Side-Chain Requirements for a Minibinder to an Archaeal PIN Domain

A surface that mixes exposed carboxylates with nonpolar side chains poses a double problem: a binder must cover the nonpolar groups while compensating any charge that it deprives of water. The site studied here, on a PIN domain-containing protein from Archaea, was of this kind, with glutamates lying among aliphatic, aromatic and serine residues on a largely helical surface.

The target sequence, possibly one domain of the full protein, was: MRILLDTSFLLPSLGVEVTGAAEALENLEGNDFYYSKFSILECSWIFISLERKKVAIDMETVEIGLYSIERSYRRVIENAEVFIEALKLRRAGHTDFLDCLLYAISLKEGLKFLSFDAELKKFVRKKGFEDVFLTI

The starting design was a helical minibinder of 77 residues: MKELFRFQLLEFLRLYRNGDEEMAEKVGRHFIKTSKPSPRQILFRLRRLAKRFGDDDFEKVLRAFLKIFKEEKKKRK

A model of the two together, with the target as the first chain:
């Protein structure tokens, strides 16, 4: 399978604990994992937020983690069709545009979406969007 | 905590099996330095990963990690 990793599955490489992420990736070992630069940007925002809350994460851990992500997973290349689809989800009522982008990447690139986001999953089903979520 | 330990060990194994031994070593050394895992934690987790992956080369990866572990422990005397 070709699987897009949500931001939650990249954060542990940077030293941020996410319950269930390791087990999910262990169970999916042998598949092709992908990531988006938008998730890297979101990781950066989360790191900045944690610094404001004085949560100690050293910069060496972040540096090594970013290189590890680039070497472990394949980067998706986003195009206009991805943004157009993400805007359709946004206008249909899903306000988190990064979630909309990750969904749109999964749809347009033919990837299964690995995510803990139950609200996004319910939203796409309720509004009749294609369910790209990987069942774990 | 235990989730980061588990995740970072998985990262090491993936990088090593993919032939990126240089990056795997960096990940492994940093993980040992920052998380300071006990020998018991390492052996328990490595045995579970060996069973799950079923890779004939997995024993070589285990030995590579244990070599790095011993080297980092010596530096901390």
């Amino acid at each position: 399978m070709r699987i897009l990793l949500d931001t939650s599955f990249l954060l542990p490489s940077l030293g941020v604990e996410v319950t269930g992420a390791a087990e999910a990736l262990e169970n999916l070992e042998g598949n092709d994992f992908y990531y988006s630069k938008f998730s890297i940007l979101e990781c950066s925002w989360i790191f900045i937020s944690l610094e404001r809350k004085k949560v100690a994460i050293d910069m060496e851990t972040v540096e090594i983690g970013l290189y590890s992500i680039e070497r472990s997973y394949r980067r998706v290349i986003e195009n206009a069709e991805v943004f157009i689809e993400a805007l359709k989800l946004r206008r249909a009522g899903h306000t988190d545009f990064l979630d909309c982008l990750l969904y749109a990447i999964s749809l347009k690139e033919g990837l299964k979406f690995l995510s803990f986001d139950a609200e996004l999953k319910k939203f796409v089903r309720k509004k009749g969007f294609e369910d790209v979520f990987l069942t774990i | 905590m235990k989730e980061l330990f588990r995740f970072q060990l998985l990262e090491f194994l993936r990088l090593y099996r993919n032939g990126d031994e240089e990056m795997a070593e960096k990940v492994g050394r940093h993980f040992i330095k920052t998380s300071k895992p006990s020998p018991r934690q390492i052996l328990f987790r490595l045995r579970r990963l060996a069973k799950r992956f079923g890779d004939d080369d997995f024993e070589k990866v285990l030995r590579a990690f244990l070599k790095i572990f011993k080297e980092e422990k010596k530096k901390r005397k």

The binder's first helix formed much of the starting interface, while its second helix reached the target helix bearing Thr61 and Ile64, and its third approached target Glu26 and Glu29. A script chose the swaps, and each trial was built on, and compared with, the best design so far. All structures and outcomes were computed rather than measured, so every statement about binding is a prediction drawn from a modelled interface.

1. Glu11Phe, in the first helix, made the design more likely to bind, by the model. The glutamate had hydrogen-bonded to target Ser13 and Ser68. Phenylalanine gave up those bonds but lay against both serines and extended to target Ile69, Ser72 and Tyr73. This partly nonpolar patch probably suited a neutral ring better than a carboxylate, which is costly to remove from water. The swap was carried forward.

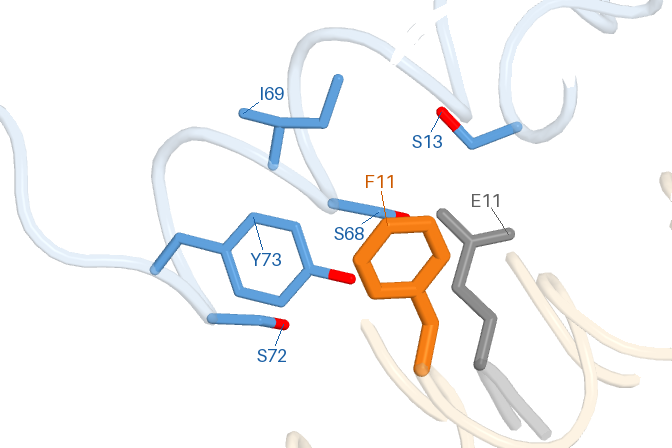
Glu11Phe is shown with target Ser13, Ser68, Ile69, Ser72 and Tyr73, with the old side chain in gray, the new one in orange and the target residues in blue. Here and below, any dashes link polar atoms that lie close in one sampled model; the discussion ignores those that don't recur across predictions.

2. The calculation favored Gln8His/Leu10Met/Thr34Lys over the best design so far. In the first helix, His8 remained as marginal to the interface as the glutamine had been, and Met10 took over the leucine's contacts with target Leu25, Glu26 and Glu29. The clearest change lay in the second helix, where Thr34 had only grazed target Asp58 and Lys34 formed a salt bridge with it. That pairing was a plausible source of the gain, although it was not tested alone. All three swaps were kept.

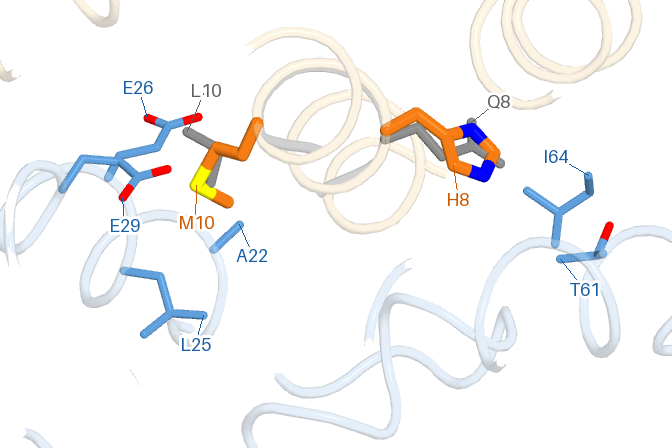
Leu10Met and Gln8His are shown with target Ala22, Leu25, Glu26, Glu29, Thr61 and Ile64.

3. With Glu3Gln/Lys26Arg/Phe31Val, the model judged binding more likely. Binder Glu3, early in the first helix, had sat close to the like charge of target Glu17. The neutral glutamine rested against target Pro12 and Glu17 and hydrogen-bonded to the backbone of Val18, while binder His8 gained a hydrogen bond to the backbone of target Ser13. In the second helix, Arg26 scarcely reached the target, and position 31 made no lasting contact before or after. Relief of charge repulsion may have helped, but the swaps could not be credited separately, and they were carried forward together.

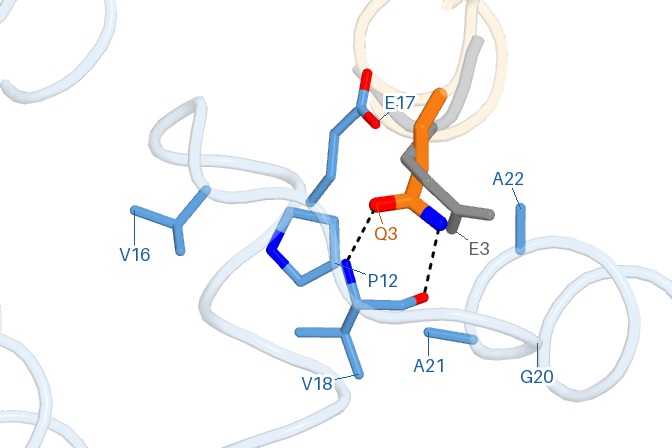
Glu3Gln is shown with target residues including Pro12, Glu17, Val18 and Ala22.

4. Gln3Met/Phe11Leu/Arg14Lys was strongly disfavored by the calculation. Of the target residues that Phe11 had covered, leucine retained only Ser13. Lys14, also in the first helix, preserved the arginine's salt bridge to target Glu29 but lost its contact with Phe33 and its hydrogen bond to the backbone of Asn31. Met3 lost the bond to target Val18. Thinner packing and fewer hydrogen bonds probably acted together, and the swaps were discarded.

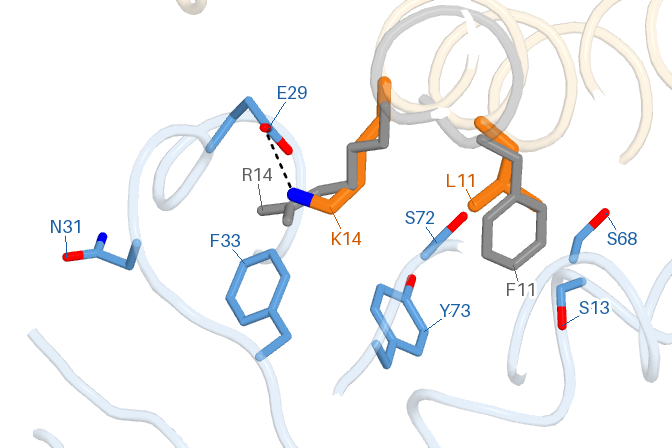
Arg14Lys and Phe11Leu are shown with target Ser13, Glu29, Asn31, Phe33, Ser68, Ser72 and Tyr73.

5. Lys51Arg left the predicted likelihood of binding essentially unchanged. Neither side chain at this third-helix position held a stable contact with the target, and the positive charge was conserved. The swap was not adopted.

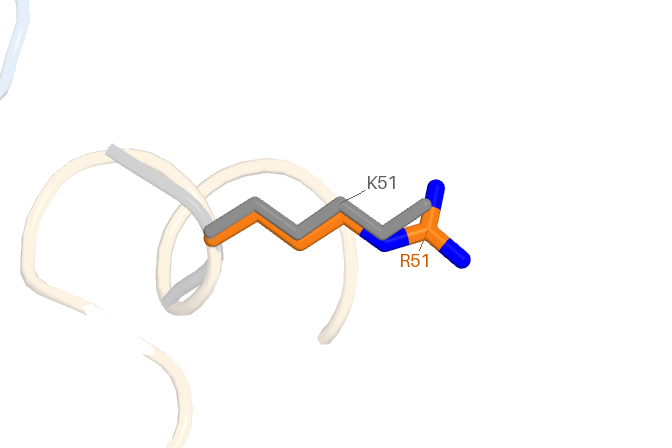
Lys51Arg is shown with no target residue near enough to be drawn.

6. By the model, Met1Asn/Arg14Ala/Lys34Asp was far less likely to bind. Ala14 merely brushed target Ser72, forfeiting the arginine's salt bridge, backbone hydrogen bond and aromatic contacts. Asp34 replaced the salt bridge to target Asp58 with two neighboring negative charges. At the binder's amino terminus, Asn1 touched target Glu17 without the earlier backbone hydrogen bond. The changes at positions 14 and 34 were both likely causes, and a new salt bridge from binder Arg17 to target Glu29 evidently did not offset the losses. None of the swaps was kept.

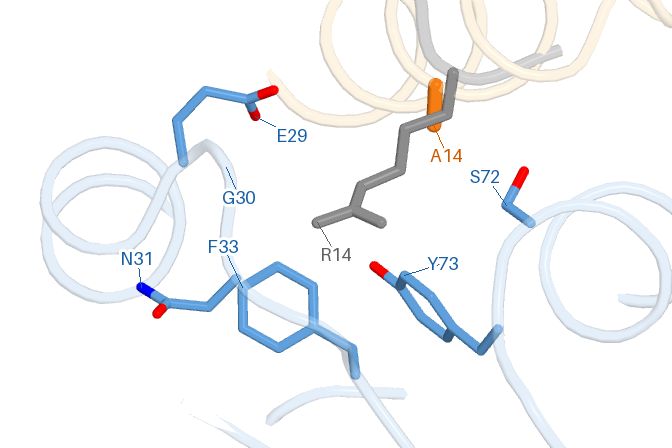
Arg14Ala is shown with target Glu29, Gly30, Asn31, Phe33, Ser72 and Tyr73.

7. The calculation was indifferent to Met23Phe, in the second helix. Methionine had lain against target Ile64, Tyr67 and Arg71, and the ring kept the latter two while exchanging Ile64 for Ser68. Either large nonpolar side chain seemed able to cover this face of the target helix. Met23 was retained.

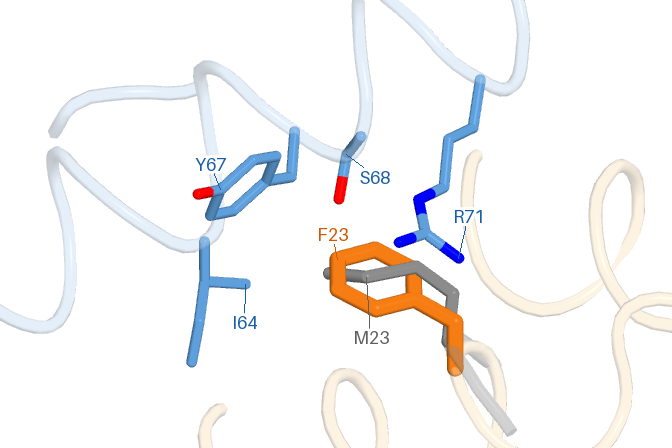
Met23Phe is shown with target Ile64, Tyr67, Ser68 and Arg71.

8. Gln3Ser/Phe11His/Met23Phe was about as likely to bind, by the model, as the best design so far. His11 kept a ring against target Ser68, Ile69 and Tyr73 and formed hydrogen bonds to Ser13 and Ser72, suggesting that this serine-lined patch could also accommodate a polar ring. Ser3 hydrogen-bonded to target Glu17 in place of Val18, and Phe23 made the same contacts as in the preceding trial. Binder Arg6 lost its salt bridge to target Glu23, so gains and losses may have cancelled. The set was not carried forward.

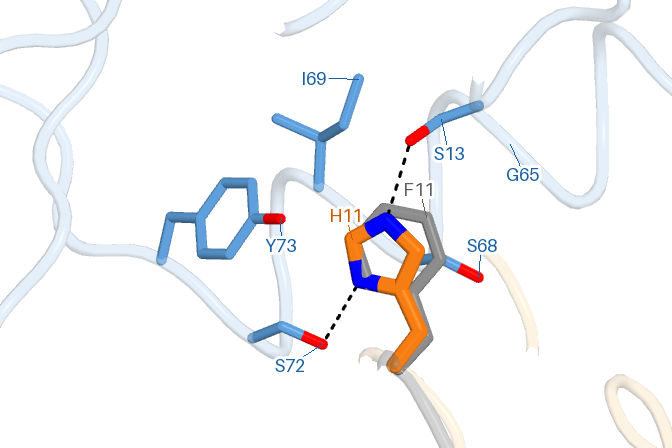
Phe11His is shown with target Ser13, Gly65, Ser68, Ile69, Ser72 and Tyr73.

9. Lys2Ser was neither favored nor disfavored by the calculation. This residue lay in the binder's amino-terminal loop and had no persistent partner on the target in either form, so its charge appeared dispensable. Lys2 stayed in place.

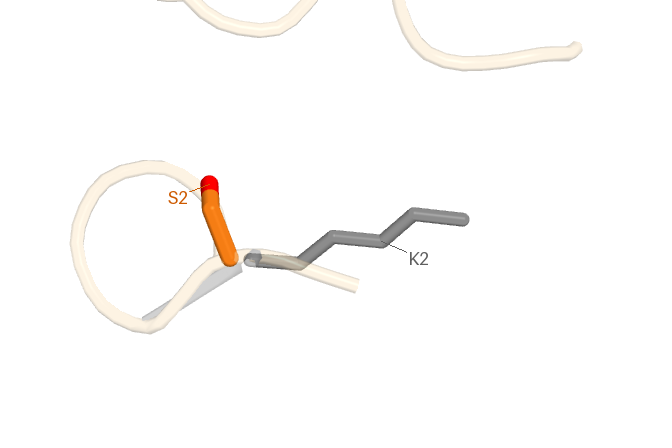
Lys2Ser is shown without target residues, none being close enough to draw.

10. The model found Arg6His/Phe7Ile/Arg14Lys, all in the first helix, less likely to bind. Arg6 had formed salt bridges with target Glu23 and Glu26, whereas histidine offered a hydrogen bond to Glu26 and no longer reached Glu23. Ile7 kept the phenylalanine's contacts with target Pro12, Ser13 and Ala22 but lost Ala21 and Leu25. Lys14 again paired with target Glu29 without bonding to the Asn31 backbone. Each smaller replacement engaged less of the target, so any could have contributed, and all were dropped.

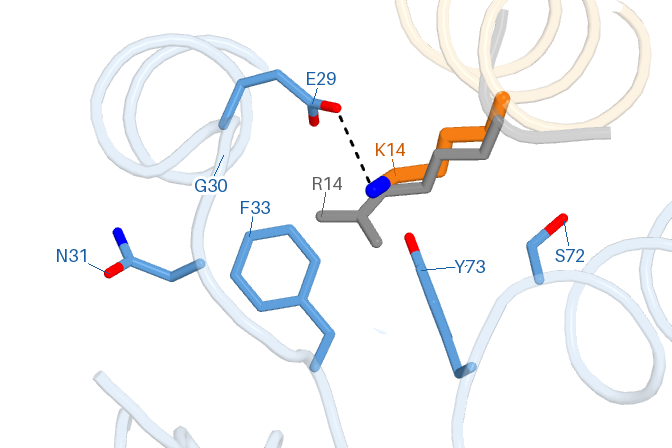
Arg14Lys is shown with target Glu29, Gly30, Asn31, Phe33, Ser72 and Tyr73.

11. Arg6Leu alone was disfavored by the calculation. Leucine still lay against target Ala22 and Glu26, but the salt bridges from this position to Glu23 and Glu26 disappeared. Binder Arg48 picked up a salt bridge to target Glu26 without making good the loss. Because the swap was isolated, it showed that position 6 mattered, most probably because a long cationic side chain complemented the two glutamates. Arg6 was retained.

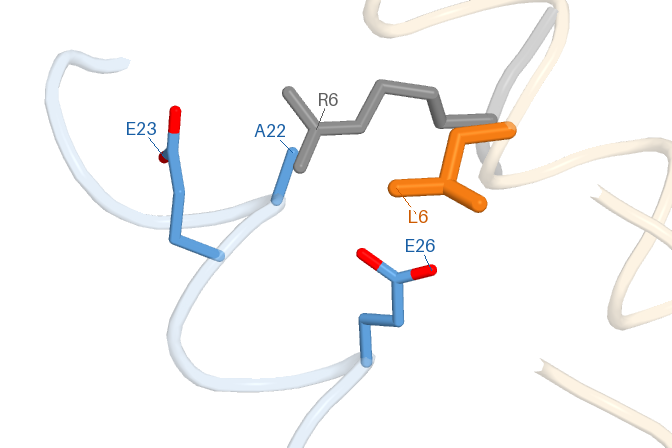
Arg6Leu is shown with target Ala22, Glu23 and Glu26.

12. Met1His/Leu-sized packing aside, the swaps Met1His/Met10Tyr/Arg14Met made binding less likely, by the model. His1 preserved the backbone hydrogen bond to target Glu17. Tyr10 left target Leu25 and Glu26 and reached Phe33 and Tyr73, which binder Arg14 had previously covered, while Met14 touched only target Ser72. Covering the aromatic residues from another position apparently did not make up for the lost polar bonds and packing, although the individual effects were unresolved. The swaps were set aside.

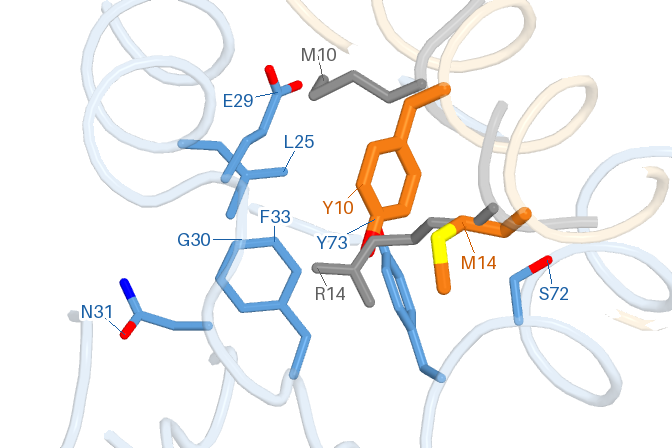
Arg14Met and Met10Tyr are shown with target residues including Leu25, Glu29, Asn31, Phe33, Ser72 and Tyr73.

13. Leu49Ile made no appreciable difference to the prediction. The isomeric side chain, in the third helix, kept the contact with target Glu29 and added Glu26, while binder Arg14 lost its packing against Glu29. The position seemed tolerant of either branching pattern, and the leucine remained.

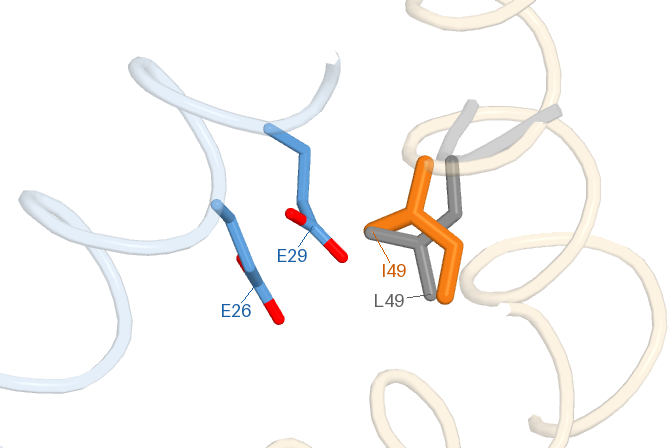
Leu49Ile is shown with target Glu26 and Glu29.

14. After Lys33Ile, the design was no more or less likely to bind, by the model. The swap removed a salt bridge between the second helix and target Glu60 and put no stable contact in its place. That ion pair apparently contributed little, as is common when both charges can be solvated by water instead. The swap was not taken up.

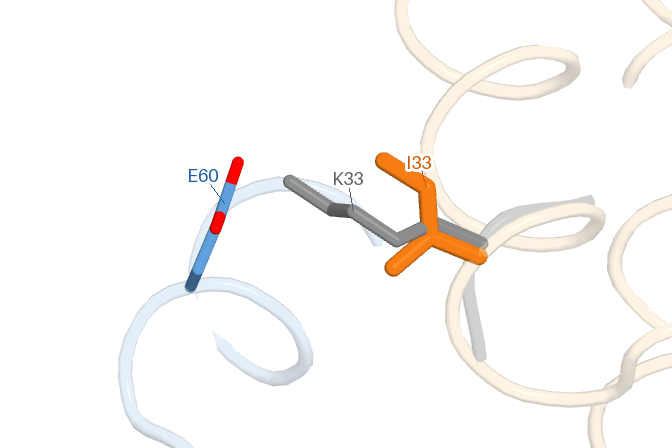
Lys33Ile is shown with target Glu60.

15. The calculation disfavored Leu15Val, in the first helix. Leucine had rested against target Arg71, but the shorter valine only skimmed Arg71 and Ser72. Binder Met23 and Val27 also lost contact with target Ile64, suggesting that the leucine helped to seat the second helix. Valine's lower helix propensity may have added to the cost. Leu15 was kept.

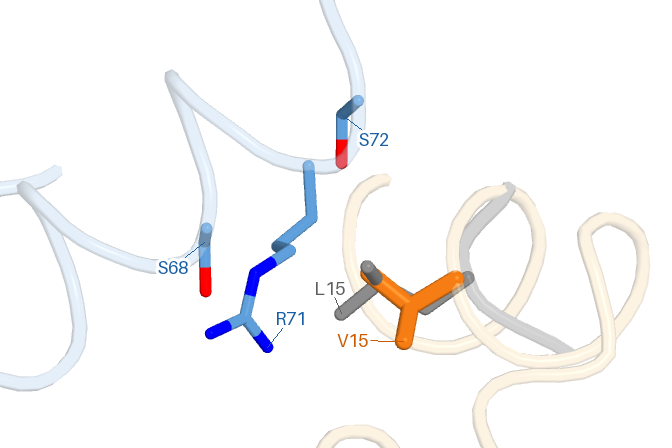
Leu15Val is shown with target Ser68, Arg71 and Ser72.

16. Phe11His/Arg26Lys/Arg52Asn came out roughly level with the best design so far in the calculation. His11 again combined ring packing with hydrogen bonds to target Ser13 and Ser72, and position 26 stayed at the fringe of the interface. In the third helix, Asn52 lost the arginine's contacts with target Asn27 and Glu29, including a hydrogen bond to the Asn27 backbone. Those contacts were presumably minor or offset by other changes. The swaps were not adopted.

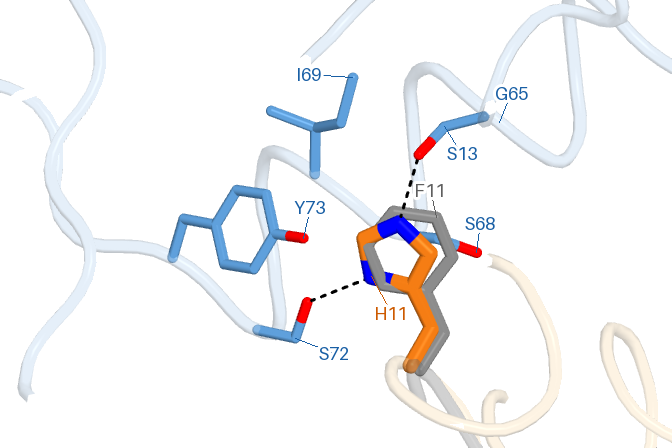
Phe11His is shown among target Ser13, Gly65, Ser68, Ile69, Ser72 and Tyr73.

The best design overall was that of trial 3, which carried Glu3Gln/Gln8His/Leu10Met/Glu11Phe/Lys26Arg/Phe31Val/Thr34Lys and was far more likely to bind, by the model, than the starting design.

Its sequence was: MKQLFRFHLMFFLRLYRNGDEEMAERVGRHVIKKSKPSPRQILFRLRRLAKRFGDDDFEKVLRAFLKIFKEEKKKRK

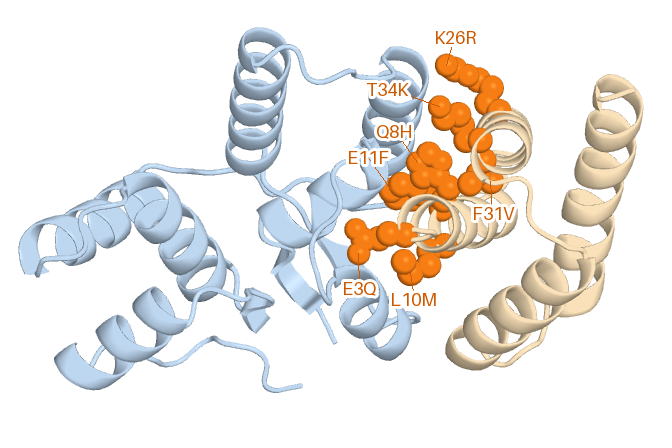
The final complex is shown with the target in pale blue, the binder in pale orange and the side chains that differ from the start as orange spheres.

Taken together, the predictions favored an interface carried by the binder's first helix. Position 11 was best served by a ring against target Ser68, Ile69 and Tyr73: phenylalanine improved on glutamate, and histidine appeared comparable in combined swaps. Arginine was preferred at position 6, facing target Glu23 and Glu26, and leucine over valine at position 15, beside target Arg71. Arginine also appeared important at position 14, where it joined a salt bridge to target Glu29 with backbone hydrogen bonding and aromatic packing. Every design lacking it was disfavored, even with lysine, although other swaps were always present. Combined swaps gave weaker support to phenylalanine at position 7, a neutral polar residue at 3, an aliphatic side chain at 10 and lysine at 34, whereas positions 2, 23, 33, 49 and 51 tolerated the single swaps tried. The predictions argued against shortening the main contact side chains of the first helix, removing its arginines at positions 6 and 14, or placing carboxylates at position 11 or beside target Glu17 and Asp58.